Mutational analysis of a nanobody designed against a Nocardia alpha/beta hydrolase

Target, a Nocardia alpha/beta hydrolase or one domain of it: MLALAAATSYTGADDRPDFAAPIYPPTWHEYRVPADAPPLFLCFAAEDPGDGVLEGNLALHRAWRAADAPVELHAYERGGHGFAERAMGLPCDTWMDRYLDWVRMHGF

Starting nanobody (VHH): EVQLVESGGGLVQPGGSLRLSCAASGVTSSIIAYGWFRQAPGKGREFVATHTFHGNYQRTNYADSVKGRFTISRDNAGNSVYLQMNSLRAEDTAVYYCLFVALYRGGGFYAVPYWGQGTQVTVSS

Predicted structure:
């Protein structure tokens, strides 16, 4: 929520974040994606029971792509809600490694 | 406000050793990764070593060029991170930057990287 708000509501170069990395954000909002929107990293579990997680993250990825802005999405099959702080014994455990690969790719 | 301060850089002969330190202050959320990157003149920023952790999951990664020579570690409180650099070579000459990644709550989570300002390591005879 906060990371997405910062990425879509900045007023110039001084308050534009270098990137945004919300993790399984619950999003039902229609965001106006700026033409120069910062790179976005998303991950969630498809089985996440949270309202607006599955459909919202897919819509958010689509919106960034439509604006031709950089976006990475990891949709894990399993992990539920809250895997970011836990070890599930599942592929989603590697989400921080994927995030660091992404940070390395962009040179942030 | 989060601040990272690197120290321990300097001039050293090939084959020598240095230990870099990075102290974090102002952190009010969970740190779930830390690491070291470096930038040589005229090159992009290069991965050196990272450690990720959340819950019982942990993973340490090293760049192939430093494996067996460099060791990443942290203090018990997790607010300081170290890079022990042994068997230094001329190609290790670079500005070394530490990285902490904090995880914040907000309708889910979001990850925020923090970078230090860098410390110069020069390996020369």
């Amino acid at each position: 929520m906060l990371a997405l708000a910062a990425a879509t509501s900045y007023t110039g170069a001084d308050d534009r974040p270098d990137f945004a990395a919300p993790i399984y954000p619950p999003t039902w909002h229609e965001y106006r994606v700026p033409a120069d929107a910062p790179p976005l990293f998303l991950c969630f579990a498809a089985e996440d029971p949270g309202d607006g997680v599955l459909e919202g993250n897919l819509a958010l990825h689509r919106a960034w792509r439509a604006a031709d802005a950089p976006v990475e999405l990891h949709a894990y099959e399993r992990g539920g809600h809250g895997f970011a702080e836990r070890a599930m014994g599942l592929p989603c455990d590697t989400w921080m490694d994927r995030y660091l690969d992404w940070v390395r790719m962009h040179g942030f | 406000e989060v601040q990272l301060v690197e120290s321990g850089g300097g001039l050293v002969q090939p084959g020598g050793s240095l230990r870099l330190s990075c102290a974090a202050s102002g952190v009010t959320s969970s740190i779930i990764a830390y690491g070291w990157f470096r930038q040589a003149p005229g090159k992009g920023r290069e991965f050196v070593a990272t450690h990720t952790f959340h819950g019982n999951y942990q993973r340490t990664n090293y760049a192939d060029s430093v494996k067996g020579r460099f060791t990443i570690s942290r203090d018990n409180a997790g607010n300081s991170v170290y890079l022990q650099m042994n068997s230094l070579r001329a190609e290790d000459t670079a500005v070394y930057y530490c990285l902490f990644v904090a995880l914040y709550r907000g309708g889910g989570f979001y990850a925020v990287p923090y970078w230090g300002q860098g410390t110069q390591v020069t390996v020369s005879s």

The site on the target combined a helical stretch from D93 to R104, a patch from A84 to A87, the loop from F19 to P26, and both ends of the chain. The nanobody's CDR1 and CDR2 lay mainly against the helix, CDR3 reached the loop and N-terminus, and framework residues met target R104 and F108. Nothing was tested in the laboratory, and all structures and binding effects are model predictions. Numbering is sequential along each chain and follows no antibody scheme. All mutations were in the nanobody, and each variant was made from and compared with the working design, initially the starting sequence.

R105H, in CDR3, left predicted affinity essentially unchanged. The arginine had formed a salt bridge with target E85, whereas the shorter, mostly neutral histidine made no lasting contact. That charge pair therefore appeared to contribute little, and the working design stayed as it was.

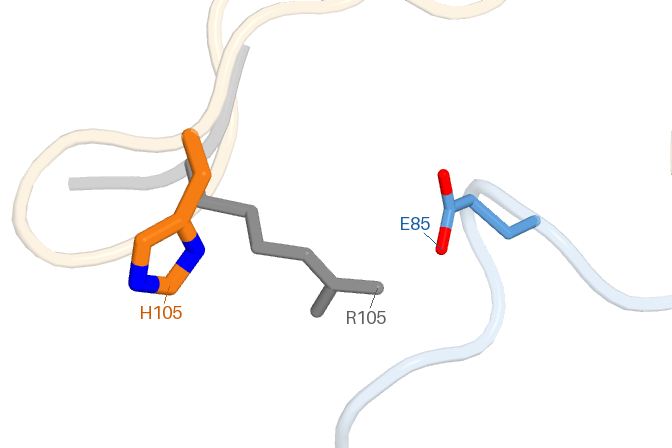
R105H beside target E85, with the old side chain in gray, the new one in orange and target residues in blue. Here and below, any dashes link polar atoms that lie close in one sampled model; the description keeps to bonds found in a majority of the models.

I32L/Y57N/L103T, with a mutation in each CDR, was predicted to weaken binding and was discarded. L32 rested on target W95 and M96 as isoleucine had. N57, however, lost the tyrosine's contact with target D93 and its hydrogen bond to D97, and T103 no longer reached target A84 or W95. The smaller polar side chains probably left this surface poorly covered, although their effects could not be separated.

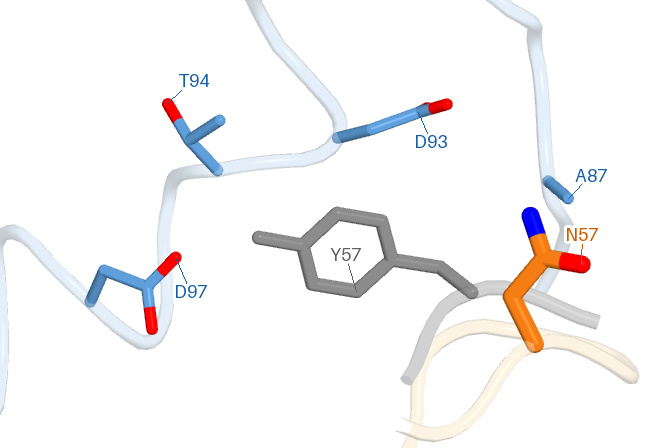
Y57N with target A87, D93, T94 and D97.

R59L/G107D/F109L made no appreciable difference to predicted binding and was not kept. Position 59, in CDR2, only grazed target D97 with either side chain. In CDR3, D107 gained contact with target L2, while L109 lost the ring's contacts with target Y24 and A84. The backbone hydrogen bond from position 109 to target I23 survived, which may explain the tolerance.

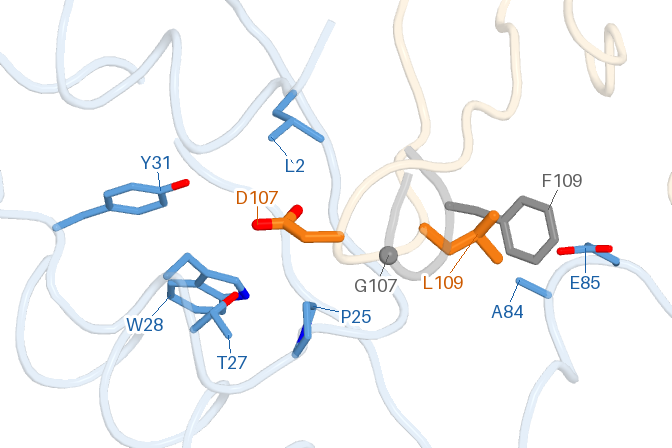
F109L and G107D near target L2, P25, A84 and E85.

With R105K, the modelled interaction was about as strong as before. Lysine preserved the positive charge but only brushed target E85, again suggesting that the salt bridge was dispensable. Arginine was retained.

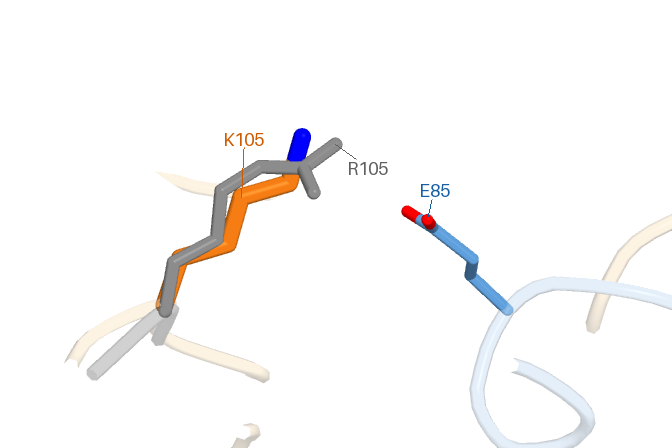
R105K beside target E85.

T52I/F109Y/A111V raised predicted affinity and became the working design. In CDR2, I52 traded the threonine's hydrogen bond to target D97 for nonpolar contact, while staying against target M96 and L100. In CDR3, Y109 added a hydrogen bond to target E85, and V111 reached target W95 as well as Y99. Both kept their backbone hydrogen bonds to the target loop. Fuller coverage of the hydrophobic helix face and the new hydroxyl were plausible contributors, but none of the mutations was tested alone.

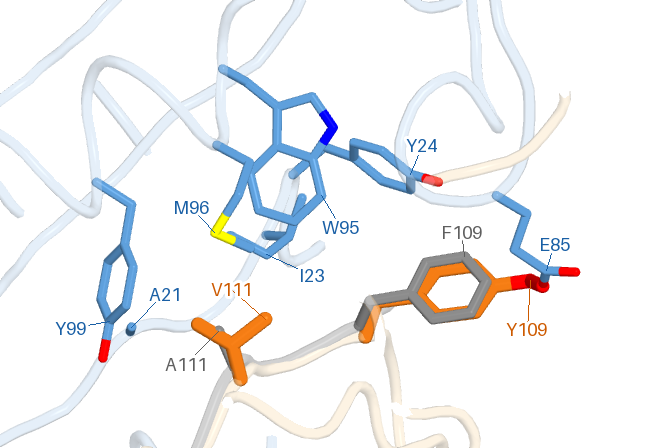
F109Y and A111V among target A21, I23, Y24, E85, W95 and Y99.

The CDR3 variant L103F/G107L/Y109F was level with the working design by the score and was set aside. F103 extended from target A84 onto E85 and W95, while L107 merely skimmed the target's N-terminus. F109 lacked the hydroxyl that had bonded to target E85. Either that bond mattered little or the added contacts made up for it.

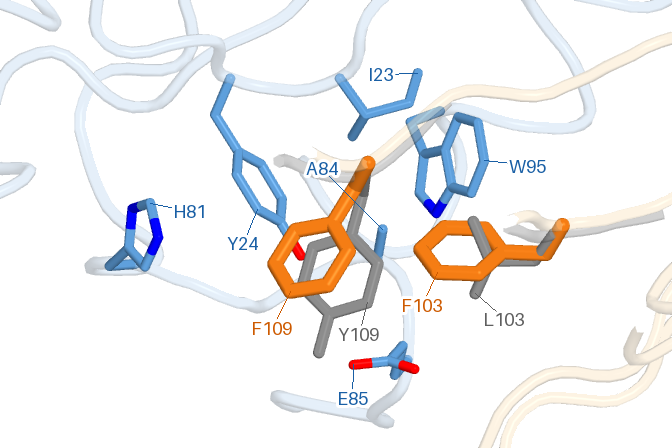
Y109F and L103F with target I23, Y24, A84, E85 and W95.

H54Y/R105K/G107M/Y109I neither raised nor lowered predicted affinity appreciably and was not adopted. In CDR2, Y54 kept the histidine's hydrogen bond to the target D93 backbone, spread over target A84 to R86 and bonded to W95. K105 formed a salt bridge with target E85, and M107 made little contact. I109 lost the hydrogen bond to E85 but held the one to the target I23 backbone. The broader footprint at position 54 thus brought no net gain in this combination.

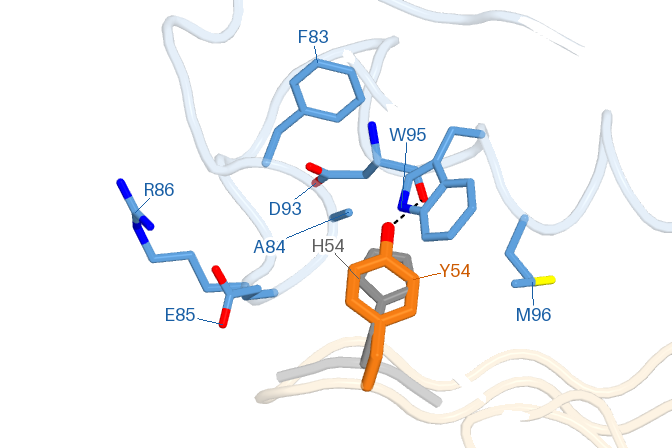
H54Y with target A84, E85, R86, D93 and W95.

Y57L/R105W/G107E/Y110L was predicted to impair binding severely and was rejected. L57 left target D93, T94 and D97 for A87, with no hydroxyl to bond to the D97 carboxylate. W105 lay against target E85 without a salt bridge, E107 met target P26, and L110 remained on target A3. Since the salt bridge had seemed dispensable, the loss of Y57 was the leading suspect, though the other mutations may have contributed.

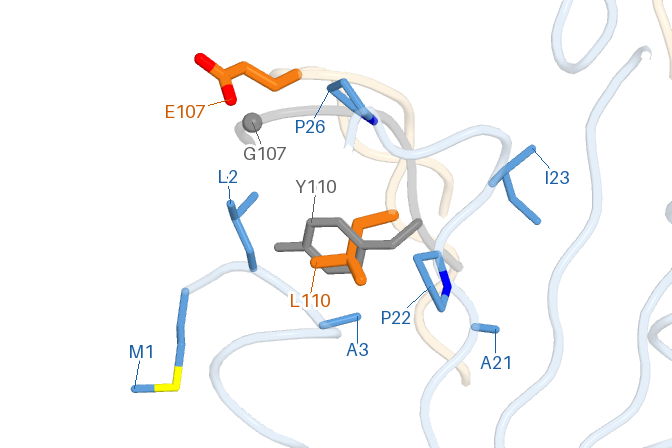
Y110L and G107E near target M1, L2, A3 and P26.

The modelled interaction got weaker with I52Y/Y57M/G108K/Y109F, which was also dropped. Y52 formed a hydrogen bond to target D97 but lost L100, and M57 had only marginal contact with target A87 and D93. K108 scarcely reached target M1, while F109 again gave up the bond to target E85. A tyrosine at position 52 apparently could not replace the one at 57 in this combination.

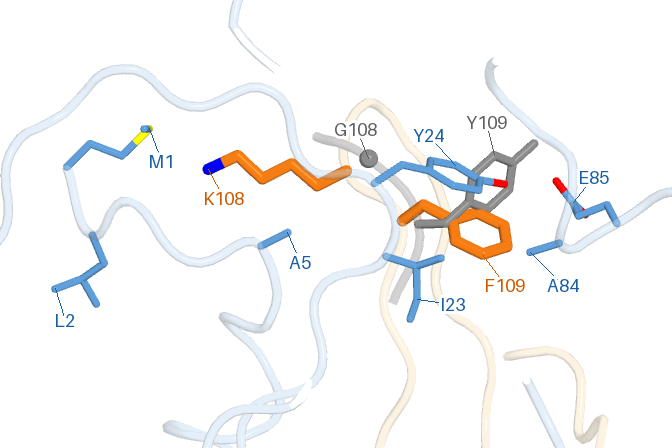
Y109F and G108K near target M1, I23, Y24, A84 and E85.

G107L had no clear effect on predicted binding, so glycine stayed. The leucine settled against target M1 and P26, which glycine had hardly met. Extra hydrophobic contact at this edge of the site seemed to offer little.

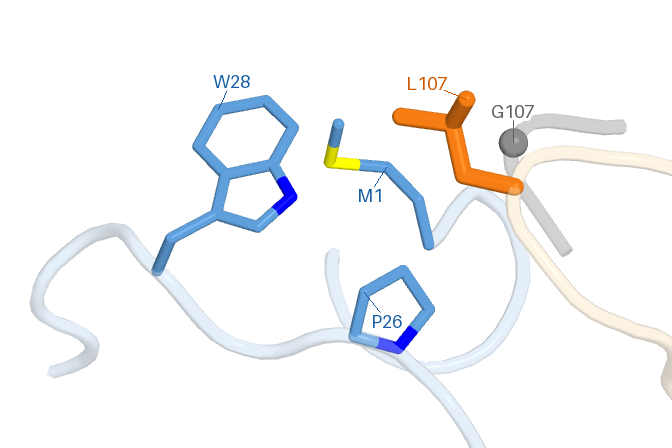
G107L with target M1, P26 and W28.

Predicted affinity fell sharply with A33I/T50V/R59E/Y109R, and the variant was discarded. R59 formed a salt bridge with target D97 in the working design, and E59 instead put a negative charge beside that carboxylate. The bulkier I33 reached target L100 as well as M96, while V50 largely withdrew from L100. R109 gained a salt bridge with target E85. Charge repulsion and crowding against the helix were both plausible causes of the loss.

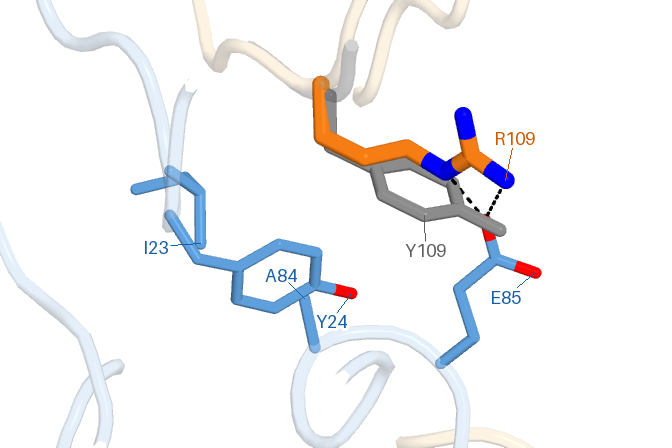
Y109R with target I23, Y24, A84 and E85.

R59K left the strength of the modelled interaction about the same and was not carried forward. Lysine reproduced the salt bridge with target D97, suggesting that either basic side chain suited this position.

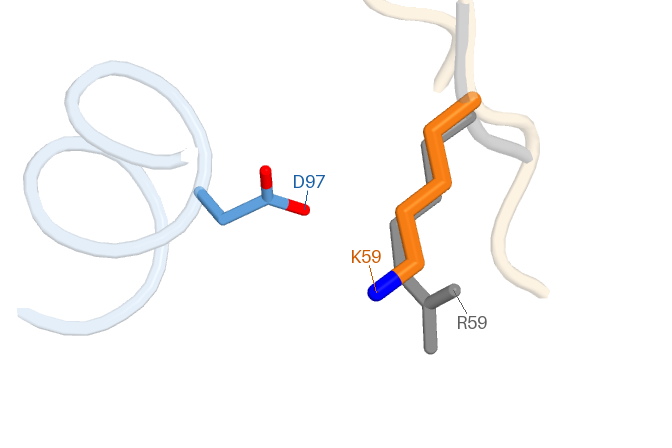
R59K beside target D97.

H54T/Y57H/V101L was markedly inferior by the score and was rejected. T54 lost the hydrogen bond to the target D93 backbone and lay against E85 and R86 instead. H57, although aromatic, shifted to target A87 and no longer bonded to D97. In CDR3, L101 stayed on target Y99 but exchanged M96 for L100. The result fitted a need for the length and hydroxyl of Y57, without isolating it.

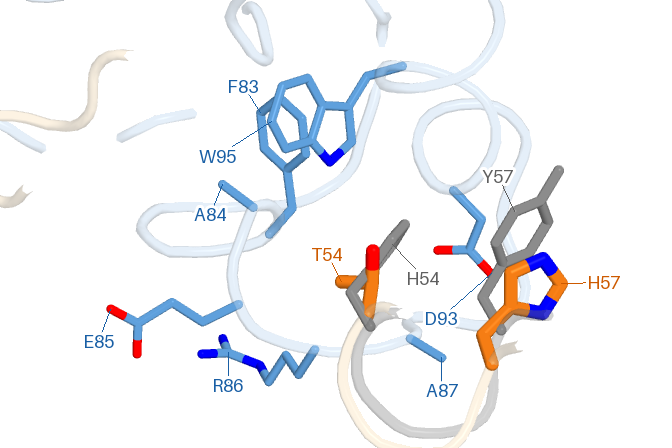
H54T and Y57H with target E85, R86, A87 and D93.

I32A/H54N/N56G/G108Y was predicted to strengthen binding and became the working design. A32 gave up most of the isoleucine's contact with target W95 and M96. N54 bonded to the backbone of target A84 in place of D93. G56 made little contact itself, but neighbouring G55 gained a backbone hydrogen bond to target A87, perhaps because glycine made the CDR2 turn more flexible. Where glycine had made no sustained contact, Y108 lay across target P22, P25 and P26 and bonded to the L4 backbone. This variant alone did not show which change was responsible.

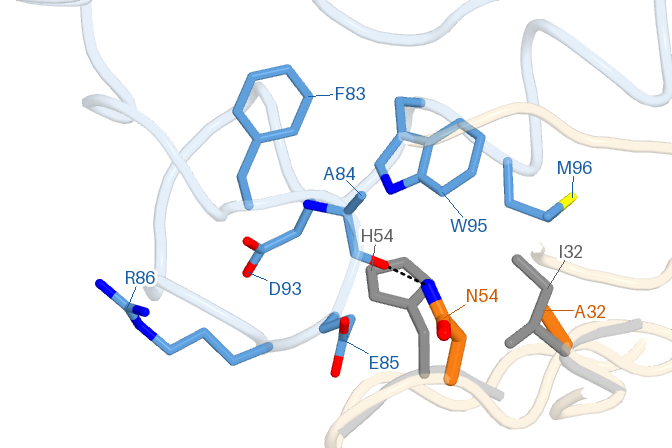
H54N and I32A near target A84, D93, W95 and M96.

T50P/I52V/L99F/Y108F gave roughly the same predicted affinity and was not kept. P50 and V52 both retreated from target L100, while the new F99 in CDR3 moved against it, possibly compensating. Nanobody F108 lost the hydrogen bond to target L4 but stayed on the prolines and reached target A7 and W28.

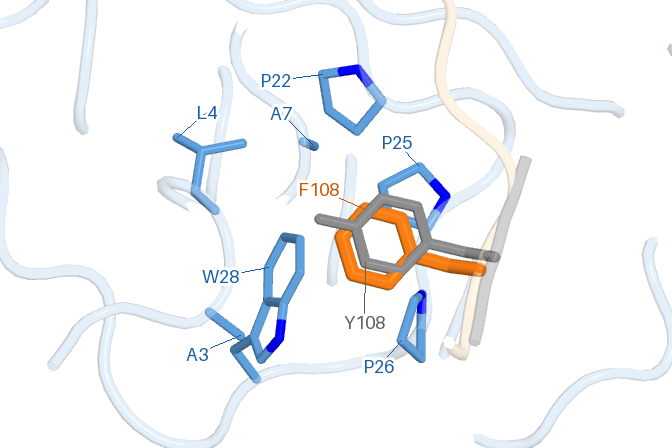
Y108F with target L4, A7, P22, P25, P26 and W28.

Y108G was predicted neither to improve nor to impair binding, and tyrosine was retained. The reversion removed the ring's contacts with the target prolines and its hydrogen bond to target L4, leaving only glancing contact with the loop. Despite its broad footprint, Y108 was therefore unlikely to explain the earlier gain, which more probably came from one or more of I32A, H54N and N56G.

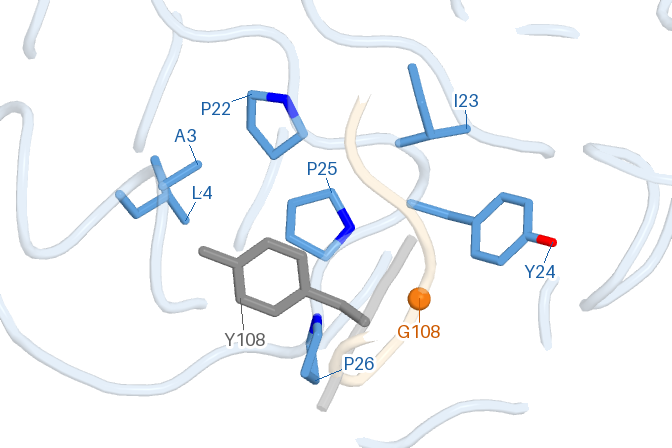
Y108G with target L4, P22, P25 and P26.

G55K/R105H/V112N/P113F was comparable to the working design by the score and was set aside. K55 kept the backbone hydrogen bond to target A87 and added contact with R86, while H105 again lost the salt bridge to target E85. N112 only brushed target F19 and Y99. F113 extended beyond the proline's contact with target F19 to Y99, V103 and F108. The contacts did not explain why this added hydrophobic coverage brought no net benefit.

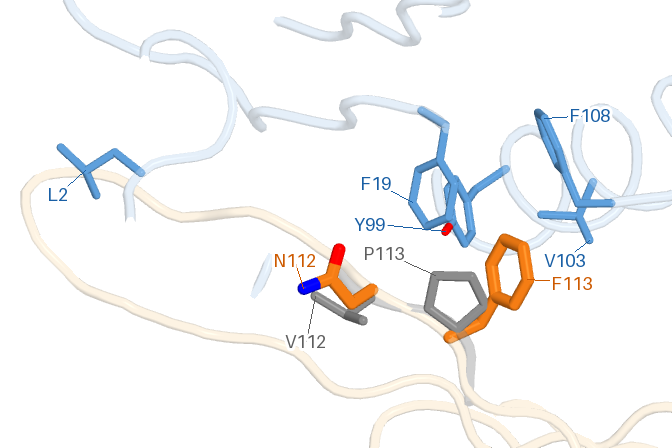
P113F and V112N with target F19, Y99, V103 and F108.

With G56F/Y57Q/V111M, the modelled interaction became much weaker, and the variant was dropped. Q57 lost the tyrosine's hold on target D93, T94 and D97. F56 leaned on target R86 and A87, and the backbone hydrogen bonds that N54 and G55 had made to the target disappeared. M111 kept its bond to target A21 and added contact with I23 and M96. Disruption of CDR2 seemed the likeliest explanation.

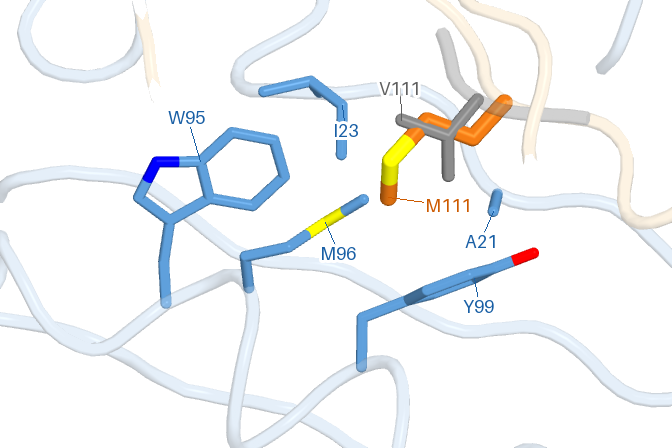
V111M with target A21, I23, W95, M96 and Y99.

V101N was predicted to improve binding and was adopted. Valine had made nonpolar contact with target M96 and Y99. Asparagine gave up M96 but stayed against Y99 and formed a hydrogen bond to it, while nanobody L103 gained contact with target W95. As the only mutation, V101N accounted for the gain, probably by giving the target tyrosine a polar partner within an otherwise hydrophobic patch.

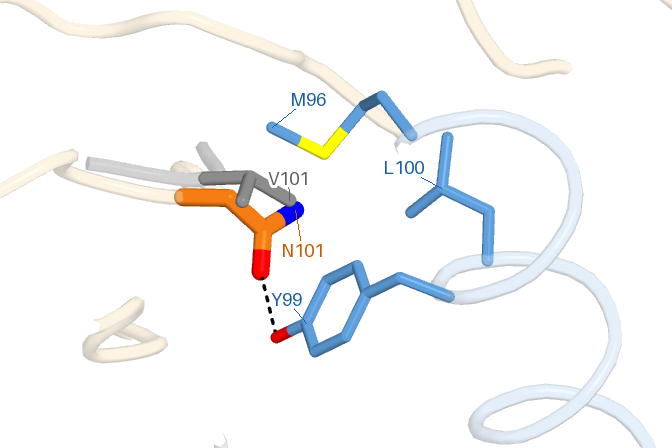
V101N with target M96, Y99 and L100.

The best design overall carried I32A/T52I/H54N/N56G/V101N/G108Y/F109Y/A111V. It was far superior to the starting nanobody by the score, and its interface was predicted with confidence.

Final nanobody: EVQLVESGGGLVQPGGSLRLSCAASGVTSSIAAYGWFRQAPGKGREFVATHIFNGGYQRTNYADSVKGRFTISRDNAGNSVYLQMNSLRAEDTAVYYCLFNALYRGGYYYVVPYWGQGTQVTVSS

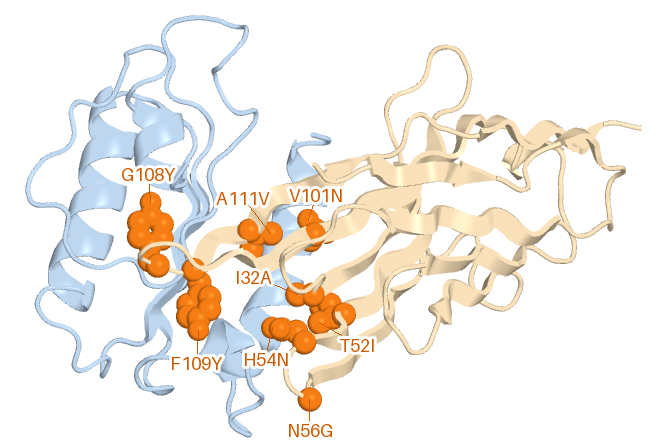
The final complex, with the target in pale blue, the nanobody in pale orange and side chains that differ from the start as orange spheres.

Overall, the predictions favored a binder that covered the target helix closely and met its polar groups with specific partners. Tyrosine at nanobody position 57, lying on target D93 and T94 and bonded to D97, had the most consistent support. Every variant that replaced it was predicted to weaken binding, although each carried other mutations. Asparagine at 101, bonded to target Y99, was the only gain shown in isolation. Isoleucine at 52 and valine at 111 suited the hydrophobic face formed by target W95, M96, Y99 and L100, and N54 with G56 accompanied backbone bonding to target A84 and A87, but these were favored only in combination.

Positions 109 and 111 anchored CDR3 through backbone hydrogen bonds to target I23 and A21, and 109 tolerated several aromatic or aliphatic side chains. Arginine or lysine suited position 59, opposite target D97. Side chains at 105, 107 and 108 mattered little when changed singly, even where they made visible contacts. The predictions argued chiefly against replacing Y57 and, less certainly, against an acidic residue at 59 or added bulk at 33 and 56.